Biochemist: The target is primosomal replication protein N from Betaproteobacteria: MLDGELVELDTLRYTPAGVARIALKIRHTSTQQEAGVERKVQCDIPALALGVAAKQASEMQVGQRVRVEGFLAQRSLRITQLVLHINNIILG

The starting nanobody, numbered sequentially, is: DVQLQESGGGLVQAGGSLRLSCAASGSIFSFLVTGWWRQAPGKEREFVARIDRGQPPILADSVKGRFTISIDSAENTLALQMNRLKPEDTAVYYCFAVGFDEYWGQGTQVTVSS

Here is the predicted structure of the unmutated complex.
Amino acid sequence: MLDGELVELDTLRYTPAGVARIALKIRHTSTQQEAGVERKVQCDIPALALGVAAKQASEMQVGQRVRVEGFLAQRSLRITQLVLHINNIILG
Amino acid sequence: DVQLQESGGGLVQAGGSLRLSCAASGSIFSFLVTGWWRQAPGKEREFVARIDRGQPPILADSVKGRFTISIDSAENTLALQMNRLKPEDTAVYYCFAVGFDEYWGQGTQVTVSS
């Protein structure tokens, strides 16, 4: 479960199999201890939603807080860039 | 690259059952959406069923109550259980899997005789 801010939301599209698809980006901020000092750290995570999750995401707006369940996977067997594959996304 | 392979097709009498399986060269669990389309001779392809990860299965109205789609974790396959088959179910059945990219199988022939 990842929570963050929706900072990018692309246009909803459909694949040849008729599956809804949307790409998005989630900004996650955490507080970490580094050498005894608290630091805020931020990462922007590229993410992909398909099917029902894509339709749900398409109704959201940049700036909203989201909670996401999913898994990390490479774009392809050859392209090692990681993308968060979203199983479920809700506002919150 | 991912390859999908269907199995379980064949000839069956009307009212009978068949179970189709689809295996991926990696893991079927690596995909957010997996499912089946079919195409009968001289007809447009037709959606049959799919599973969106984390969601209930979606089935076409023409097969609801007769077909069941599932992921078999023990076999690492997508399965389509087809019961009470009708001649109208005769088609080539194609497995598909969608993650960042979309992959399709070669198809398996299902023939239902009366």
């Amino acid at each position: 479960m990842l929570d963050g801010e929706l900072v990018e939301l692309d246009t909803l599209r459909y694949t040849p199999a008729g599956v809804a698809r949307i790409a998005l980006k989630i900004r996650h901020t955490s507080t970490q201890q580094e050498a005894g000092v608290e630091r805020k750290v931020q990462c922007d995570i590229p993410a992909l939603a398909l099917g029902v999750a894509a339709k749900q995401a398409s109704e959201m707006q940049v700036g909203q807080r989201v909670r996401v369940e999913g898994f990390l996977a490479q774009r392809s067997l050859r392209i090692t860039q990681l993308v968060l594959h979203i199983n479920n996304i809700i506002l919150g | 690259d991912v390859q999908l392979q269907e199995s379980g097709g064949g000839l069956v009498q009307a009212g009978g059952s068949l179970r189709l399986s689809c295996a991926a060269s990696g893991s079927i669990f690596s995909f957010l959406v997996t499912g089946w389309w079919r195409q009968a001779p001289g007809k447009e392809r037709e959606f049959v069923a799919r599973i969106d990860r984390g969601q209930p299965p979606i089935l076409a109205d023409s097969v609801k109550g007769r077909f069941t789609i599932s992921i078999d974790s023990a076999e690492n396959t997508l399965a389509l259980q087809m019961n009470r088959l009708k001649p109208e179910d005769t088609a080539v059945y194609y497995c598909f899997a969608v993650g960042f990219d979309e992959y399709w199988g070669q198809g398996t022939q299902v023939t239902v005789s009366s």

Structural biologist: Every structure and binding outcome here is computed rather than measured.

Biochemist: The first trial is F96L/G99E, in the binder's CDR3. Phe96 rests on target Ala17, and Gly99 grazes target Leu48, Leu50 and His85. What happens?

Structural biologist: The calculation strongly disfavors it and finds no reliable binding mode. Either substitution could be responsible.

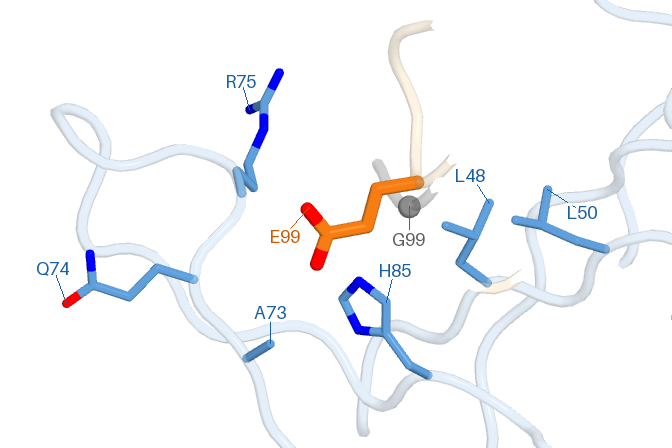
G99E overlaid on the earlier pose near Leu48, Leu50 and His85, with the old side chain gray, the new one orange and target residues blue. Dashes in these pictures mark polar contacts in a single prediction; a bond that most other predictions lack is treated as absent in the text.

Biochemist: And D52S/Q55L, in CDR2? Asp52 hydrogen-bonds to the backbone of target Val52, which Gln55 leans against.

Structural biologist: Predicted binding is far weaker, with no trustworthy pose. The shorter serine may miss that hydrogen bond.

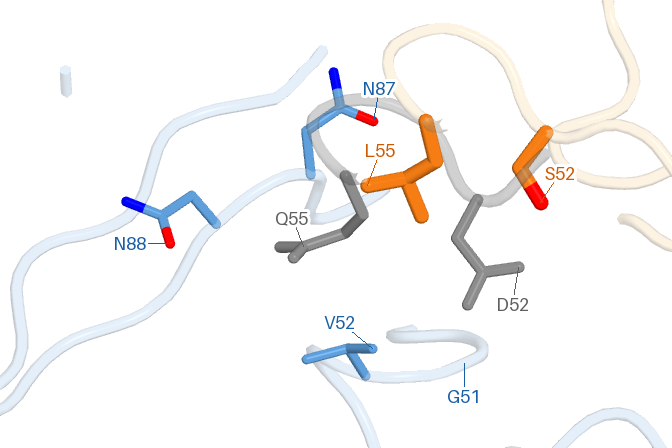
D52S/Q55L near target Gly51, Val52 and Asn87.

Biochemist: What about G99T alone, where glycine skims target Leu48, Leu50 and His85?

Structural biologist: It is heavily disfavored, and the complex is again uncertain. The loop probably needs glycine's small size or backbone freedom.

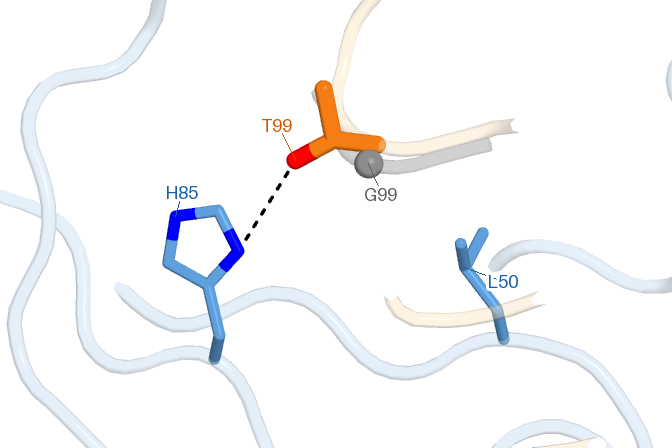
G99T near target Leu50 and His85.

Biochemist: Next is S30G/F100L. Ser30, in CDR1, brushes target Phe71, while Phe100 lies against target Arg75.

Structural biologist: It is predicted to bind much more weakly, without a dependable pose. Leucine may be a poor replacement for a ring against arginine. The starting design stays.

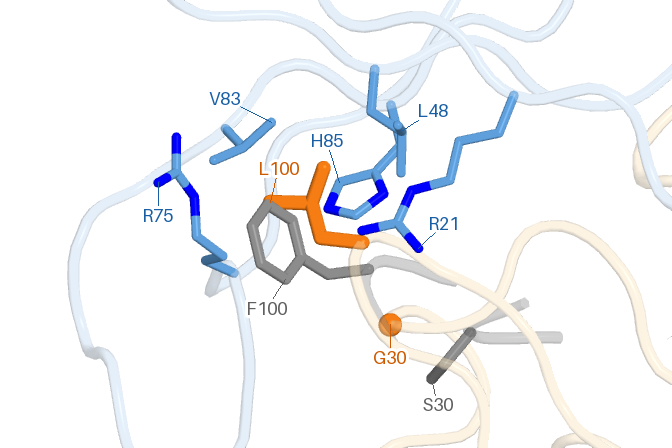
S30G/F100L, with target Arg21, Leu48 and Arg75.

Biochemist: And S30W/L32H? Ser30 hardly reaches target Phe71, while Leu32 nestles among target Leu48, Leu50, Phe71 and His85.

Structural biologist: The calculation disfavors it. Trp30 finds no stable partner, His32 keeps only target Leu50, and binder Asp52 loses its hydrogen bond. Polar histidine probably suits this greasy patch poorly.

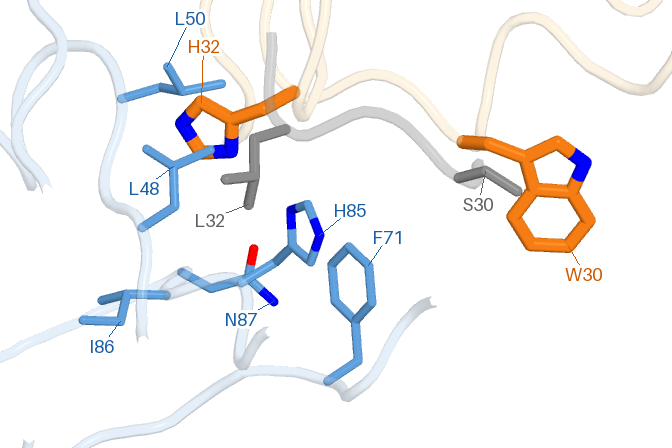
S30W/L32H, with target Leu48, Leu50, Phe71 and His85.

Biochemist: What does Q55H do, where glutamine meets target Val52?

Structural biologist: It is predicted to bind more tightly and becomes the best design so far. His55 keeps that contact and hydrogen-bonds to the backbone of target Asn87, so its ring seems to serve both purposes. The backbone of binder Gly99 also gains a hydrogen bond to target Arg21.

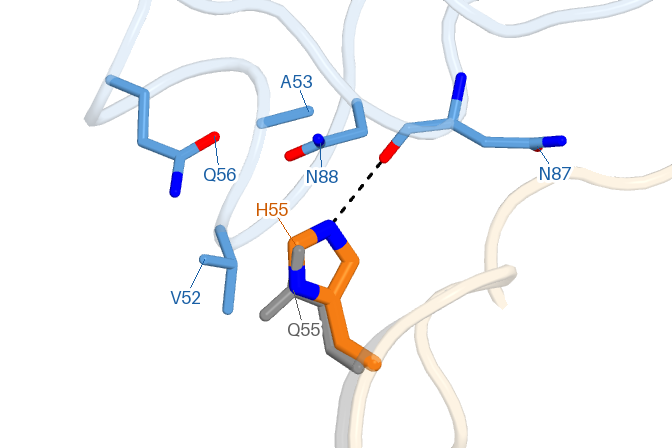
Q55H near target Val52 and Asn87.

Biochemist: Then R50L/G99F? Arg50, in CDR2, grazes target Gly18, Val19, Gly51 and Val52, and Gly99 has that new bond to Arg21.

Structural biologist: Predicted binding is weaker than for the Q55H design. Leu50 of the binder makes no lasting contact. Phe99 reaches target Phe71 and His85, but binder Leu32 loses His85, suggesting that the ring crowds it.

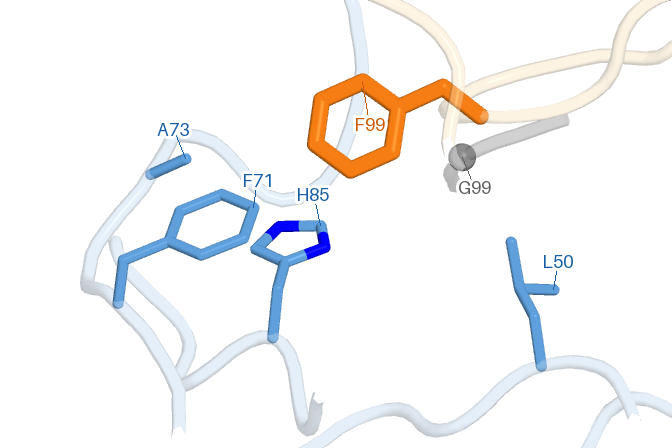
G99F near target Leu50, Phe71 and His85.

Biochemist: How about S30G/F100W? Ser30 brushes target Phe71 and His85. Phe100 now contacts target Arg75 and Val83, its backbone bonding to Arg21.

Structural biologist: The calculation favors it, so both substitutions join Q55H. Trp100 keeps those contacts and adds target Leu48, while Gly30 skims Phe71 and Gly99 loses its hydrogen bond. The larger ring plausibly covers more surface, though its contribution isn't isolated.

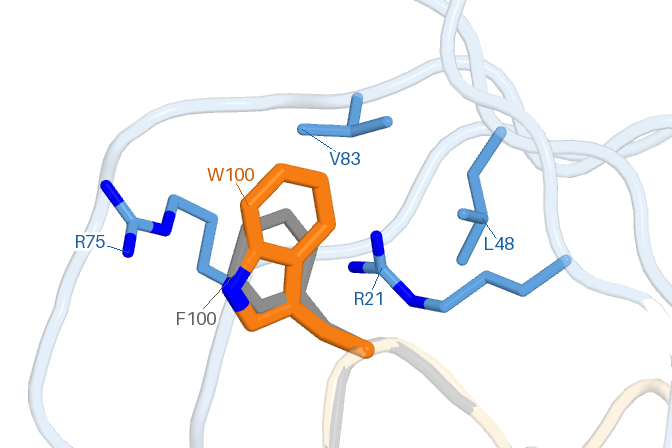
F100W among target Arg21, Leu48, Arg75 and Val83.

Biochemist: And F96R, where phenylalanine now covers target Ala17 and Val19?

Structural biologist: It is predicted to bind far more weakly. Arg96 keeps only Ala17, binder Trp104 loses that residue, and Trp100 loses its bond to target Arg21. A charge probably disrupts this nonpolar cluster.

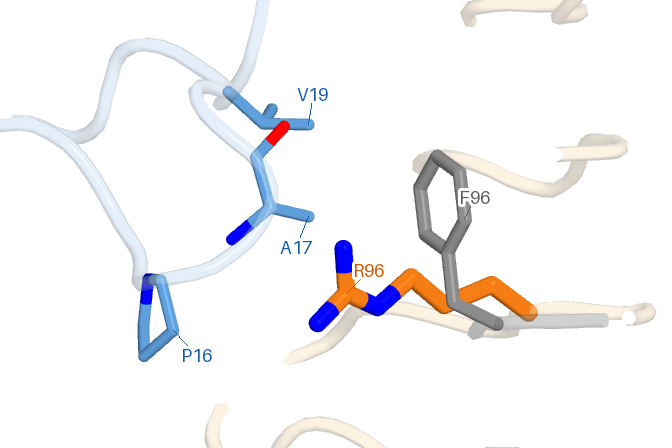
F96R near target Pro16, Ala17 and Val19.

Biochemist: Next, L32F/E102D. Leu32 occupies the target patch around Leu50 and Phe71. Glu102, in CDR3, lies against target Pro16 and Ala17, hydrogen-bonding to Thr15 and the Ala17 backbone.

Structural biologist: The pair is strongly disfavored. Phe32 has no consistent contact, perhaps fitting the patch poorly. The shorter Asp102 keeps both hydrogen bonds but no longer packs against Ala17.

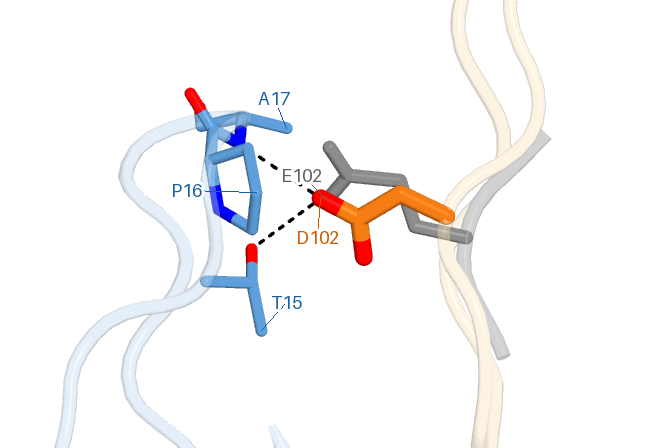
E102D beside target Thr15, Pro16 and Ala17.

Biochemist: What about V33L/H55Y? Val33, in CDR1, touches target Val19 and Leu50, and His55 bridges target Val52 and the Asn87 backbone.

Structural biologist: Computed binding is much weaker. Leu33 keeps valine's partners. Tyr55 contacts target Val52 and Ala53 and hydrogen-bonds to Gln56 instead of Asn87. That exchange may be costly, as may extra bulk at 33.

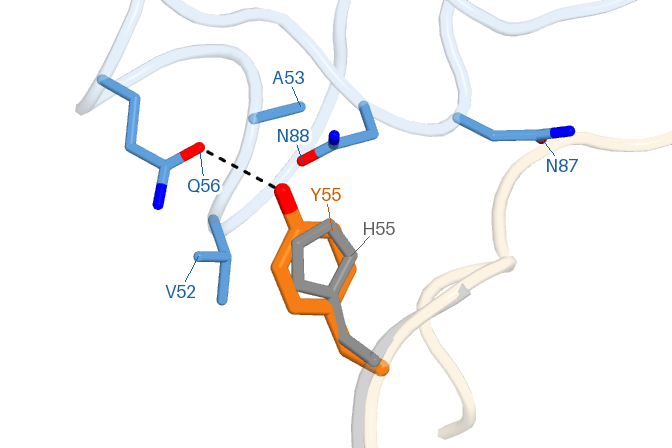
H55Y near target Val52, Ala53, Gln56 and Asn87.

Biochemist: And H55N/G99L? His55 has those same partners, and Gly99 just reaches target Leu48 and Leu50.

Structural biologist: The calculation disfavors it by a wide margin. Asn55 retains target Val52 but lacks the Asn87 bond. Leu99 presses on target Phe71 and His85, possibly intruding on binder Leu32's site.

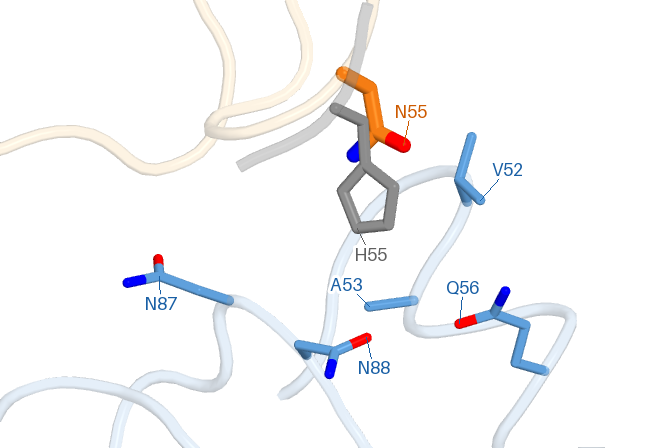
H55N near target Val52 and Asn87.

Biochemist: What does V33F do, where valine sits on target Val19 and Leu50?

Structural biologist: It is predicted to bind more weakly. Phe33 keeps both partners and new contacts form elsewhere, but binder Leu32 loses target Leu50, Phe71 and His85. The ring apparently displaces its neighbor.

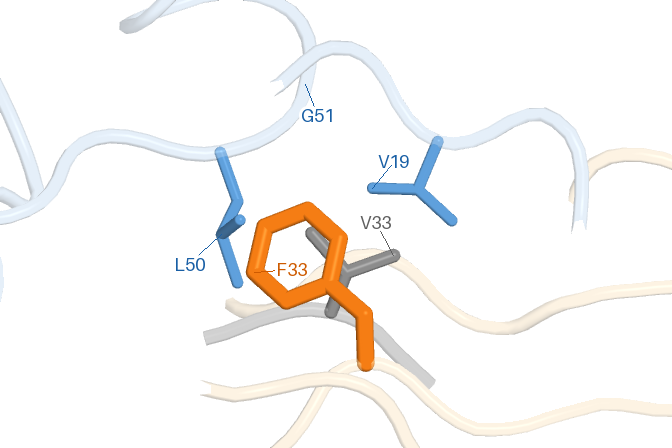
V33F near target Val19, Leu50 and Gly51.

Biochemist: Then D52I/R53F, in CDR2? Asp52 bonds to the target's Val52 backbone, and Arg53 lies along target Phe71 and Asn87.

Structural biologist: It is heavily disfavored, yielding no credible pose. Isoleucine's side chain cannot hydrogen-bond, a plausible cause, though Phe53 may contribute.

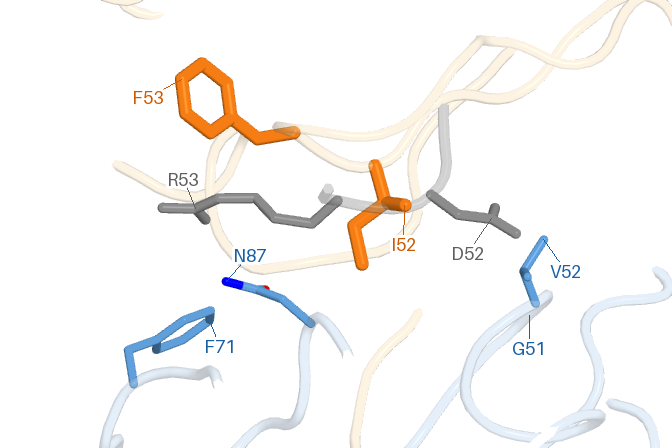
D52I/R53F overlaid on the earlier pose near target Val52, Phe71 and Asn87.

Biochemist: How about G99Y/E102D? Gly99 skims target Leu48 and Leu50, while Glu102 grips the target from Thr15 to Ala17.

Structural biologist: Predicted binding is far weaker, so the best design so far remains Q55H with S30G/F100W. Tyr99 contacts target Arg75, Ser76, Leu77 and His85 and bonds to the Gln74 backbone. Asp102 keeps its hydrogen bonds but loses packing against Ala17, and binder Trp100 loses target Val83. The added contacts may come at the cost of loop strain.

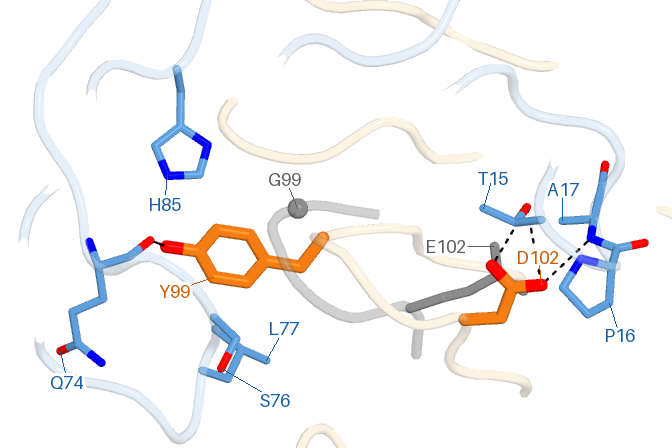
G99Y/E102D, with target Thr15, Ala17, Gln74, Leu77 and His85.

Biochemist: And F29D/R53S? Phe29, in CDR1, grazes target Phe71, and Arg53 rests on target Phe71 and Asn87.

Structural biologist: The calculation favors it, and both are kept. Asp29 skims Phe71, Ser53 only brushes Asn87, and binder Leu32 gains Asn87. Removing bulk may let Leu32 settle, but the contacts don't fully explain the gain.

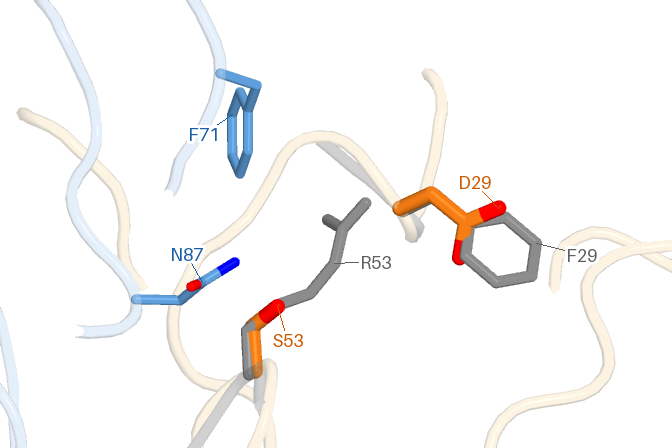
F29D/R53S near target Phe71 and Asn87.

Biochemist: Which design is best overall?

Structural biologist: The one carrying F29D/S30G/R53S/Q55H/F100W, with a confidently modelled interface and much tighter predicted binding than the start: DVQLQESGGGLVQAGGSLRLSCAASGSIDGFLVTGWWRQAPGKEREFVARIDSGHPPILADSVKGRFTISIDSAENTLALQMNRLKPEDTAVYYCFAVGWDEYWGQGTQVTVSS

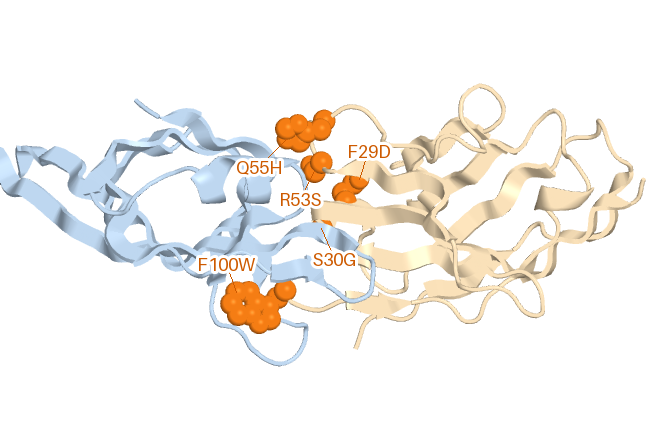
The final complex, with the target pale blue, the binder pale orange and the changed side chains as orange spheres.

Biochemist: What does this target want from a binder?

Structural biologist: The predictions favor modest aliphatic side chains on the target's face around Leu50: binder Leu32, Val33 and Val98. Binder Trp37, Phe96 and Trp104 surround target Ala17 with aromatic rings, and Trp100 spans target Leu48, Arg75 and Val83. Hydrogen bonds come from binder Glu102 to target Thr15 and Ala17, and from Asp52 and His55 to the target backbone at Val52 and Asn87.

On the binder, the predictions favor keeping Gly99 and allow small residues at 30 and 53. They argue against charge at 96, bulk at 33, and replacing Leu32, Asp52, His55 or Glu102, although those four were replaced only in paired substitutions.